Biochemist: What surface of the target does the binder cover?

Structural biologist: The target is a bacterial addiction module toxin of the HicA family. The binder, a nanobody, covers one face of a helix and the neighbouring strands.

Biochemist: Here are the sequences, numbered sequentially along each chain rather than by an antibody scheme.

Target: MKSISGKDLCRILEKKGWLLKKIHGSHHVYMKSGRTERISVPVHGNKDLKAGMLKAIMKIAEIEESEL

Starting nanobody: EVQLLESGGGLVQAGDSLRLSCAASGRTSRIAIMGWFRQAPGKEREFVAAISVISEYTYYADSVKGRFTISRDNAKNTVYLQMNSLKPEDTAIYYCAAIRANYIGNTRVPSSYDYWGQGTQVTVSS

Predicted starting complex, target first:
């Protein structure tokens, strides 16, 4: 599975209609109209996200590997 | 405390291009969104474009899509608005604006923006 940074995941979330609602420390918090889930993305420069966290967020946000 | 300073406005002919700049100073590490609004005489301030500072994702008003491009310098304190194919109806005072990271409302609405520049005039003659 392709690995990406928190910054890159934030960009994909925004492209898919998730809106940045706040930044708390290193965590960028996203929500989407009509959804109840909150997505929190840790952003540490260009450091790649841990695979488990990336997979969990992709499932919630309906992101396919081809979109990475 | 954040200060925004616009530059690059002027008088141009229809079809010309113009590049606006917005330099941010002060406590800029807390800025999450930077954007541009404009106000024509007798009209309300309207959204033009915005950029998410970290993700660099961009948002545009329908009236400017394909003609205007918002971008950010790698130095992270300056935002640009490249305006191509200018029309007389683009004539307005252009304002740079920014939203703090602690609460981010609707990026297309002026009331969501915490900091504002003084504005720069863009006049497009036919």
């Amino acid at each position: 599975m392709k690995s990406i940074s928190g910054k890159d995941l934030c960009r994909i979330l925004e492209k898919k209609g998730w809106l940045l609602k706040k930044i708390h420390g290193s965590h960028h918090v996203y929500m989407k109209s009509g959804r109840t889930e909150r997505i929190s993305v840790p952003v540490h420069g260009n450091k790649d996200l841990k695979a488990g966290m990336l997979k969990a967020i992709m499932k919630i946000a309906e992101i396919e590997e081809s979109e990475l | 405390e954040v200060q925004l300073l616009e530059s690059g406005g002027g008088l141009v002919q229809a079809g010309d291009s113009l590049r606006l700049s917005c330099a941010a100073s002060g406590r800029t590490s807390r800025i999450a969104i930077m954007g541009w609004f404009r106000q024509a005489p007798g009209k309300e301030r309207e959204f033009v474009a915005a950029i998410s500072v970290i993700s660099e994702y961009t948002y545009y008003a329908d009236s400017v899509k394909g003609r205007f491009t918002i971008s950010r310098d790698n130095a992270k304190n300056t935002v640009y608005l490249q305006m191509n194919s200018l029309k007389p109806e683009d004539t307005a005072i252009y304002y740079c604006a920014a939203i703090r990271a602690n609460y981010i409302g609707n990026t297309r609405v002026p009331s969501s923006y915490d900091y504002w520049g003084q504005g720069t005039q863009v006049t497009v003659s036919s």

How do they meet?

Structural biologist: In CDR2, the binder's S52, S55 and Y59 hydrogen-bond to E14 on the target's helix. Its Y57 lies against E14 and K15, and its I54 against strand residue H28. In CDR3, A101 and I104 pair backbones with the target's I23 and K21. All structures and outcomes here are computed, not measured: changes in binding reflect how a structure prediction model judges each variant's interface.

Biochemist: Mutations are in the binder, and the baseline is the best design so far. What does Y57V+A101M do?

Structural biologist: It is predicted to destabilize the complex greatly. Valine would shrink the ring's cover of the target's E14 and K15, while methionine adds bulk beside I23. No reliable pose emerges, and I can't separate the mutations.

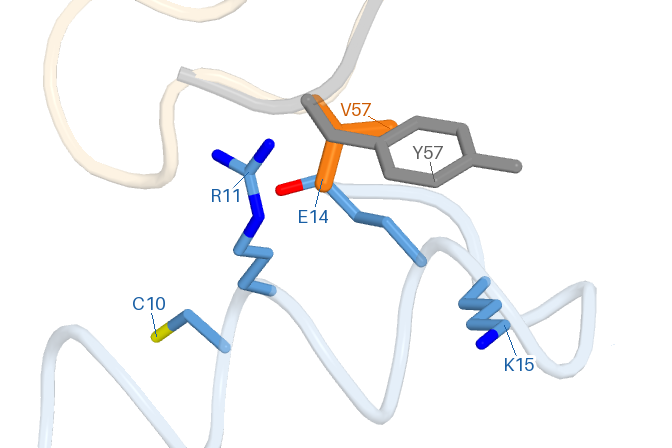
Y57V overlaid on the earlier pose near C10, R11, E14 and K15, with the old side chain gray, the new one orange and target residues blue. Dashes in these pictures mark polar contacts in a single prediction; the text follows the consensus of the predictions, so the two can differ.

Biochemist: And Y57F alone?

Structural biologist: The modelled interaction gets weaker. Phenylalanine keeps the ring that lay against the target's E14 and K15, so the hydroxyl may matter on this charged surface. The mutant's placement is too uncertain to show how.

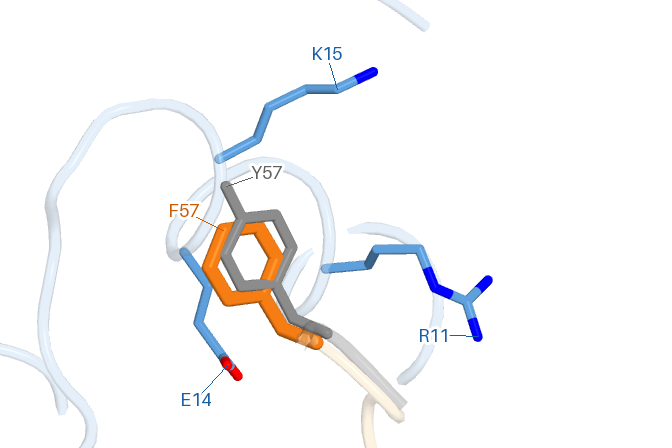
Y57F beside the target's R11, E14 and K15.

Biochemist: What about S52R+I104N?

Structural biologist: A large predicted loss, with no dependable pose. Arginine may be too long for the serine's place beside the target's E14, despite the complementary charge. Asparagine puts a polar group where isoleucine met L20 and K21. Either could be responsible.

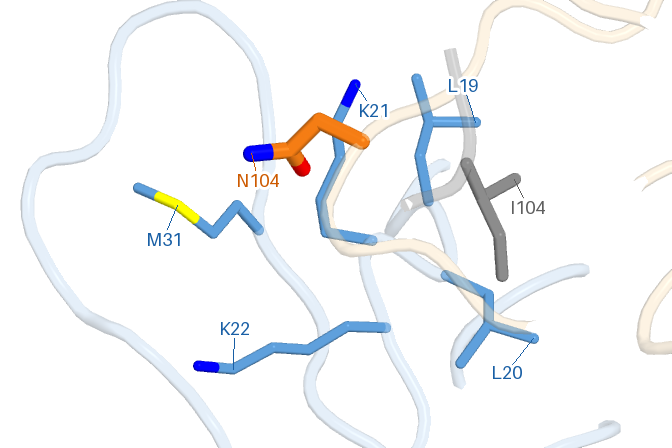
I104N superimposed on the earlier pose, near the target's L20, K21 and K22.

Biochemist: How does S55V+A101F fare?

Structural biologist: The modelled interface deteriorates sharply. The binder's S55 nestles against the target's C10 and R11 and hydrogen-bonds to E14, which a valine side chain cannot do. Phenylalanine also adds a ring beside I23. Without a trustworthy structure, the cause stays open.

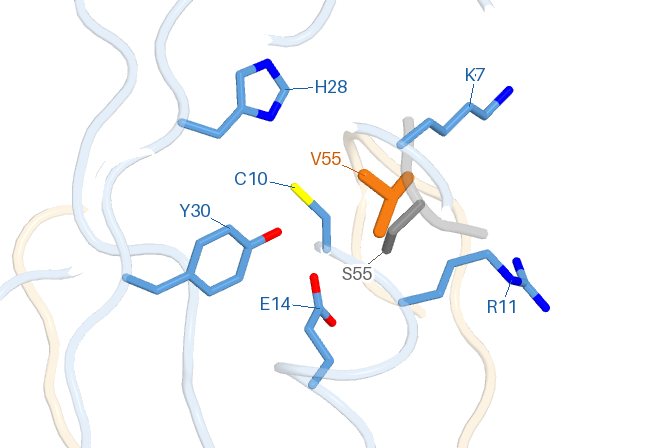
S55V among the target's C10, R11 and E14.

Biochemist: What happens with S52N?

Structural biologist: The modelled interaction gets much stronger. Serine hydrogen-bonded only to the target's E14. Asparagine keeps that bond, rests against E14 and also bonds to Y30. Its longer amide, both donor and acceptor, seems well suited to bridging helix and strand. The binder's I104 also gains contact with the target's K22. This mutant becomes the baseline.

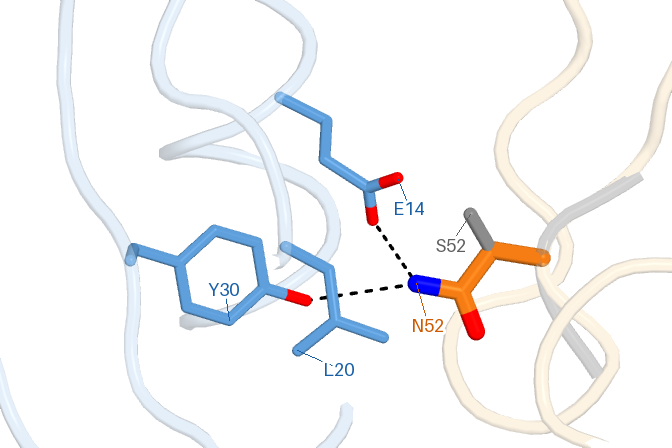
S52N with the target's E14, L20 and Y30.

Biochemist: On that baseline, what does Y57H+I104V give?

Structural biologist: A large predicted loss. Histidine offers a smaller ring to the target's E14 and K15, and valine trims the side chain lying along L20, K21 and K22. The model cannot place this mutant reliably, and the pair alone doesn't tell me which mutation matters.

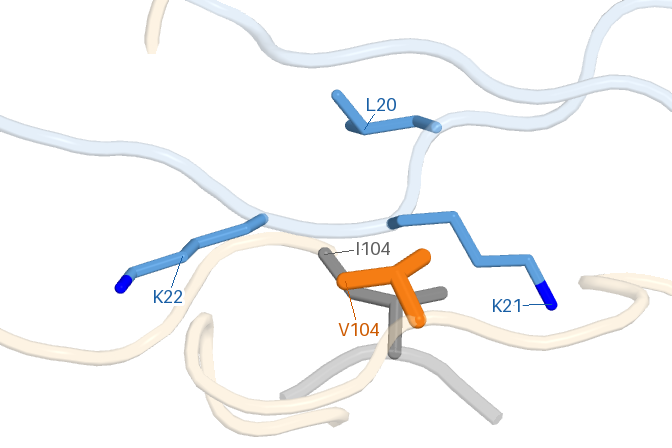
I104V next to the target's L20, K21 and K22.

Biochemist: And I104L?

Structural biologist: It is predicted to destabilize the complex severely, leaving no credible pose. Leucine is as large and hydrophobic as isoleucine, but branches farther from the backbone. I infer that branching at the beta carbon, which favors an extended backbone, helps this residue pair with the target's K21.

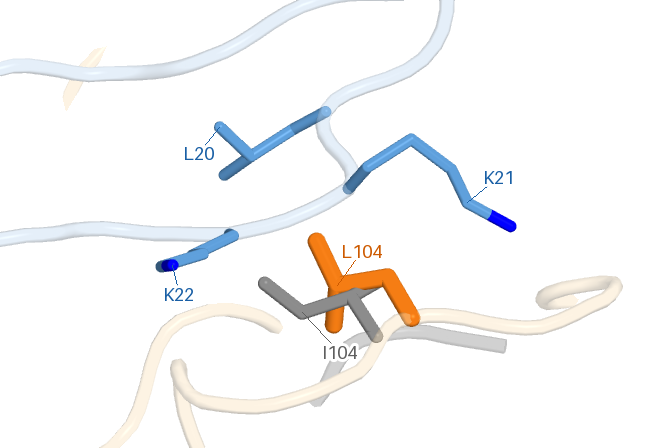
I104L alongside the target's L20, K21 and K22.

Biochemist: What comes of S55L+Y57G?

Structural biologist: The modelled interaction gets far weaker. Leucine removes the serine hydroxyl near the target's E14, and glycine removes the whole ring from E14 and K15. Both plausibly loosen the hold on the helix, though the docking is too doubtful to confirm that.

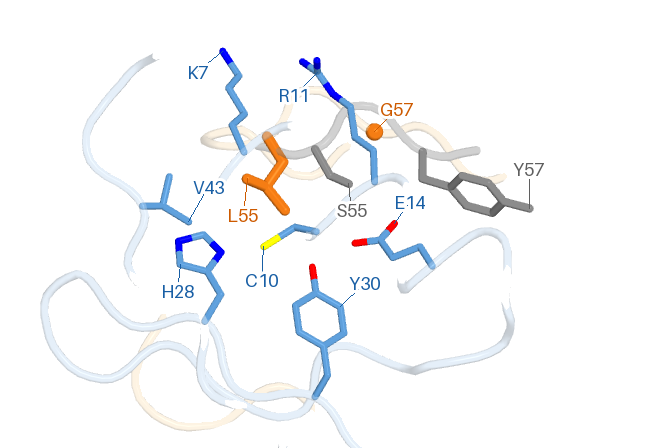
S55L+Y57G with target residues including C10, R11, E14 and Y30.

Biochemist: How about I54F+A101H?

Structural biologist: The modelled interface improves. Phenylalanine keeps isoleucine's contact with the target's H28 and extends to I23. Histidine retains alanine's backbone bond and packing with I23. Elsewhere, the binder's E56 now meets the target's K7 in a salt bridge. Neither mutation can take sole credit, and both enter the baseline.

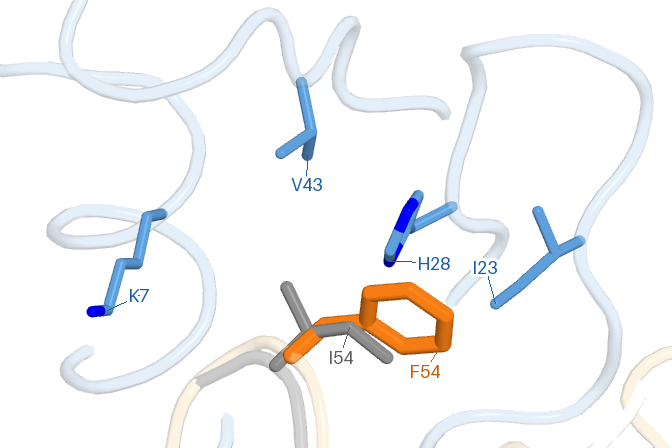
I54F near the target's K7, I23, H28 and V43.

Biochemist: What does N52V+I104V do?

Structural biologist: It brings a large predicted loss, and the binder shifts. V52 touches the target's I23 instead of bonding to E14 and Y30, while V104 keeps L20 and K21 but loses K22. The binder's F54 leaves I23 and H28, and its S55 moves from C10 toward H28 and V43. The lost polar bridge may be what lets it slide.

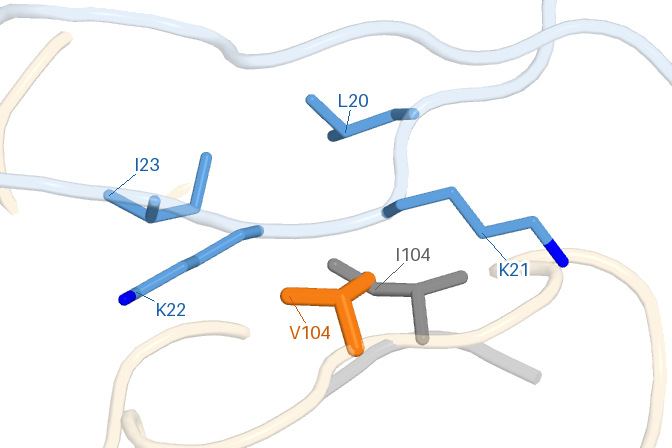
I104V with the target's strand from L20 to I23.

Biochemist: And I104V by itself?

Structural biologist: The modelled interaction is essentially unchanged, so the baseline stays. Valine, also beta-branched, keeps the backbone bond to the target's K21 and the packing against L20 and K21. The lost K22 contact appears dispensable. That points to N52V in the previous mutant and, less directly, to Y57H earlier.

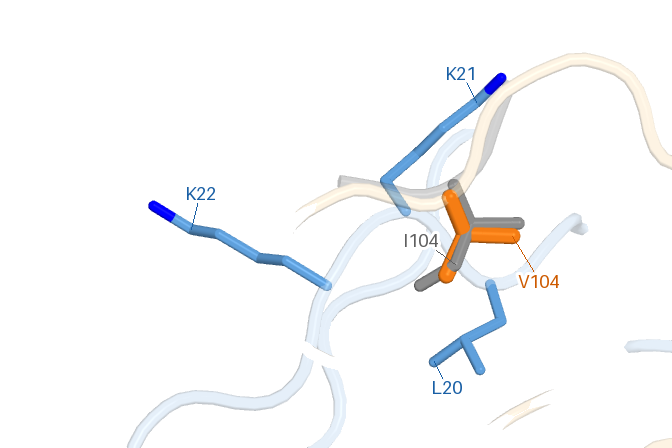
I104V against the target's L20, K21 and K22.

Biochemist: What is predicted for A32Q+N52L?

Structural biologist: The modelled interface deteriorates badly, and no pose is convincing. The binder's A32, in CDR1, only grazes the target's L20 and I23, and glutamine might crowd them. Leucine resembles asparagine in shape but cannot bond to E14 or Y30. That fits a polar requirement at 52, without isolating it.

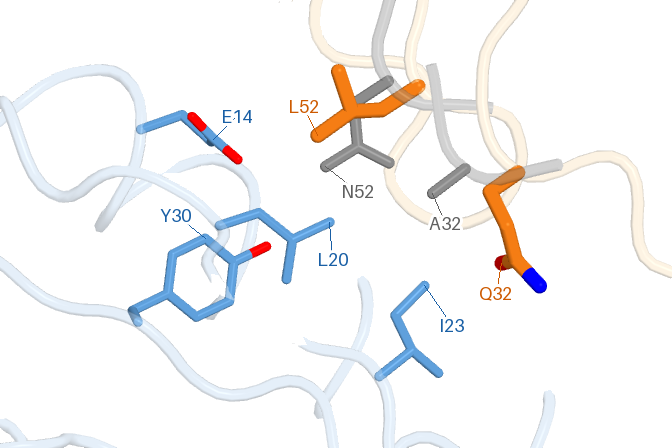
A32Q+N52L near the target's E14, L20, I23 and Y30.

Biochemist: What about F54Y+Y57F?

Structural biologist: This mutant is predicted to destabilize the complex. Y54 still meets the target's I23 and H28, and F57 still meets E14 and K15, so the contacts don't explain it. Y57F was unfavorable alone, which makes it a suspect here.

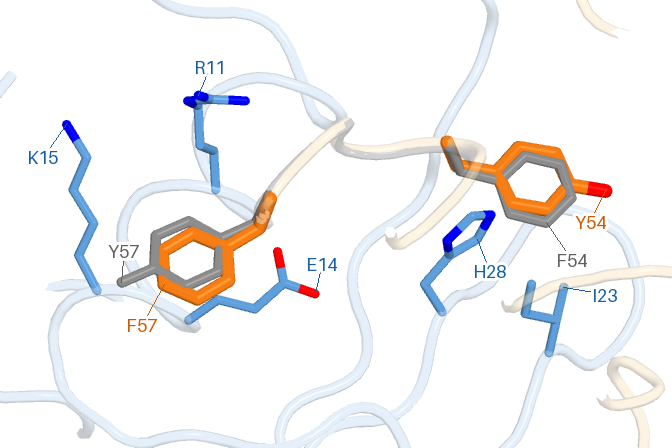
F54Y+Y57F with the target's R11, E14, K15, I23 and H28.

Biochemist: How does F54T+I104V compare?

Structural biologist: It is predicted to stabilize the complex, and becomes the baseline. Threonine keeps the target's H28, gives up I23 and touches K7. Valine again loses only K22, and the binder's E56 loses its contact and salt bridge with K7. Since I104V alone was neutral, F54T probably supplies the gain. A small polar side chain may suit the space between K7 and H28.

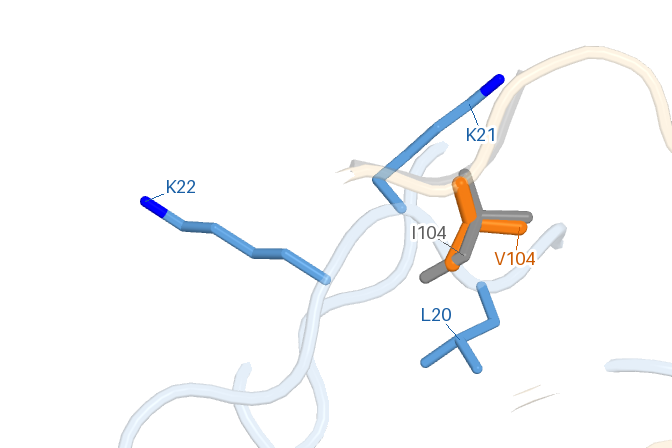
I104V by the target's L20, K21 and K22.

Biochemist: What does S55T do from there?

Structural biologist: The modelled interaction gets weaker. Threonine preserves serine's contacts with the target's C10, R11 and E14, and adds packing against E14. However, the binder's H101 loses a side-chain hydrogen bond to the target's I23 backbone, present in this baseline. The extra methyl may nudge the binder enough to disturb CDR3.

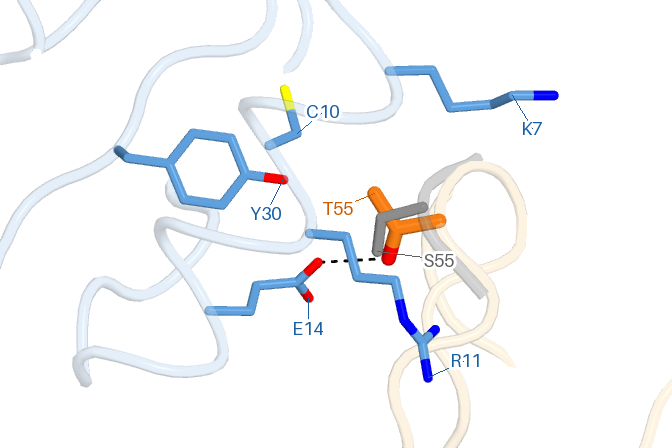
S55T beside the target's C10, R11 and E14.

Biochemist: And N52G+S55Q?

Structural biologist: A large predicted loss, with the binding geometry unresolved. Glycine removes the bridge between the target's E14 and Y30, while glutamine needs more room than serine beside C10 and R11. Both disturb the region around E14, so I can't divide the blame.

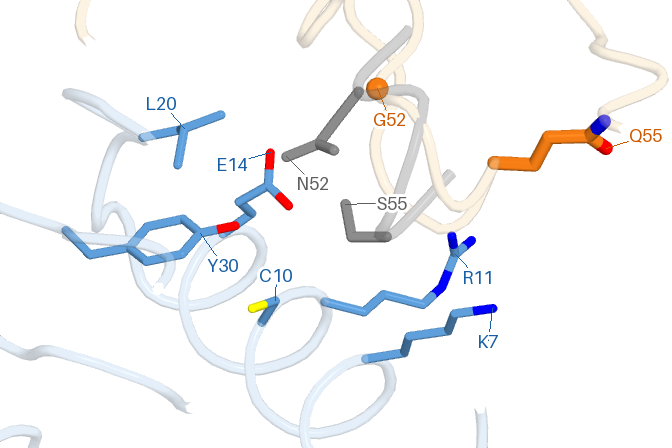
N52G+S55Q laid over the earlier pose, near the target's C10, R11, E14 and Y30.

Biochemist: What happens with T54R?

Structural biologist: It is predicted to destabilize the complex strongly, and the model finds no reliable placement. Threonine sat against the target's K7 and H28. Because phenylalanine was accommodated here, bulk alone is an unlikely explanation. Arginine's positive charge near K7, or its reach, seems more plausible.

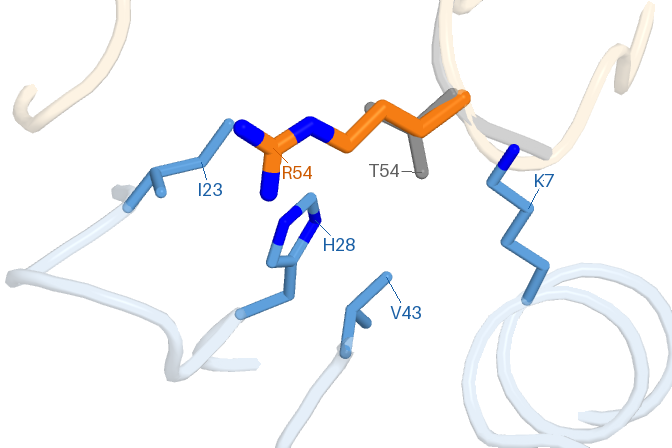
T54R overlaid on the earlier pose, near the target's K7, I23, H28 and V43.

Biochemist: How does Y57K+Y103L fare?

Structural biologist: The modelled interface deteriorates greatly. In this baseline, the binder's Y57 spans the target's R11, E14 and K15. Lysine might pair with E14, but it loses the flat ring and faces positive neighbours. The binder's Y103, in CDR3, only brushes the target's K21, yet with no dependable structure I can't clear Y103L.

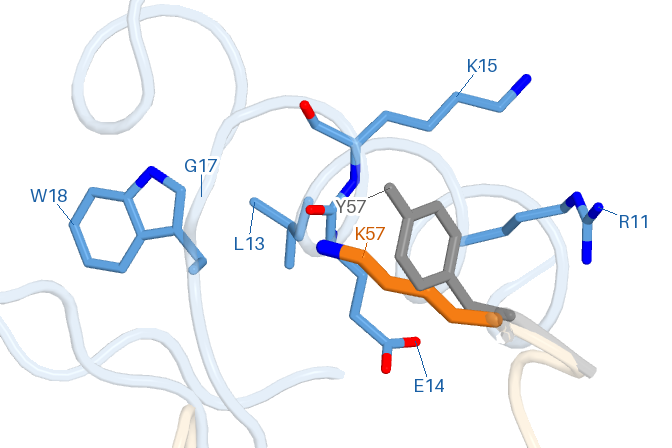
Y57K superimposed on the earlier pose, beside the target's R11, E14 and K15.

Biochemist: And S55T+Y57K?

Structural biologist: The modelled interaction gets much weaker, and the pose is uncertain. Threonine again adds a methyl near the target's C10, R11 and E14. That alone cost less, so replacing the ring over R11, E14 and K15 with lysine probably deepens the loss.

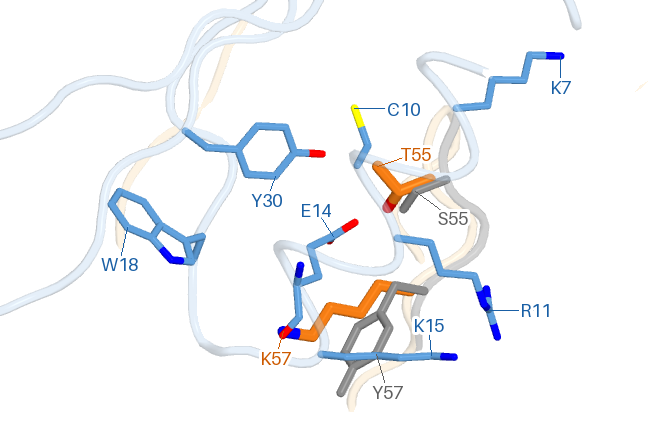
S55T+Y57K laid onto the earlier pose, with the target's C10, R11, E14 and K15.

Biochemist: Which design comes out best overall?

Structural biologist: The one carrying S52N+I54T+A101H+I104V, a large predicted gain over the start, with a confidently modelled interface.

Its sequence: EVQLLESGGGLVQAGDSLRLSCAASGRTSRIAIMGWFRQAPGKEREFVAAINVTSEYTYYADSVKGRFTISRDNAKNTVYLQMNSLKPEDTAIYYCAAIRHNYVGNTRVPSSYDYWGQGTQVTVSS

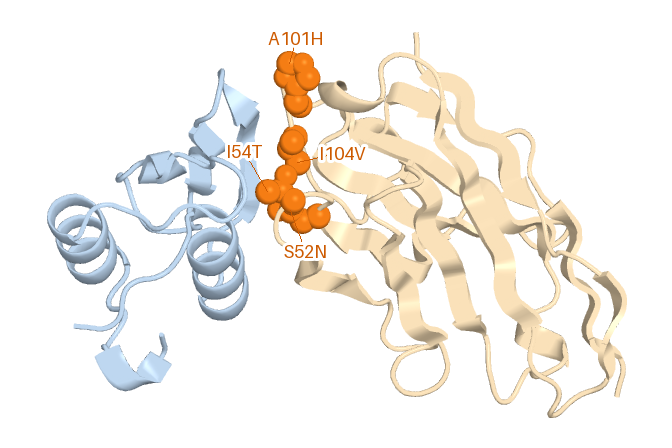
The whole final complex, with the target pale blue, the binder pale orange and side chains differing from the start as orange spheres.

Biochemist: So what does this target want from a binder?

Structural biologist: The predictions favor polar partners around the target's E14, supplied by the binder's N52, S55 and Y59, with asparagine also reaching Y30. Position 55 does best as a small serine, and 57 as tyrosine across R11, E14 and K15. Threonine at 54 suits the target's K7 and H28. The backbone of the binder's E56 bonds to R11, while its salt bridge appears optional.

Along the target's strand, they favor backbone pairing from binder positions 101 and 104 to I23 and K21. Histidine at 101 can add a side-chain bond, though its own benefit is never isolated. Position 104 prefers a beta-branched hydrophobic residue, isoleucine or valine.

They argue against leucine at 104, arginine at 54, enlarging 55 and replacing the tyrosine at 57. On evidence from paired mutations, they also disfavor giving up the hydrogen-bonding amide at 52.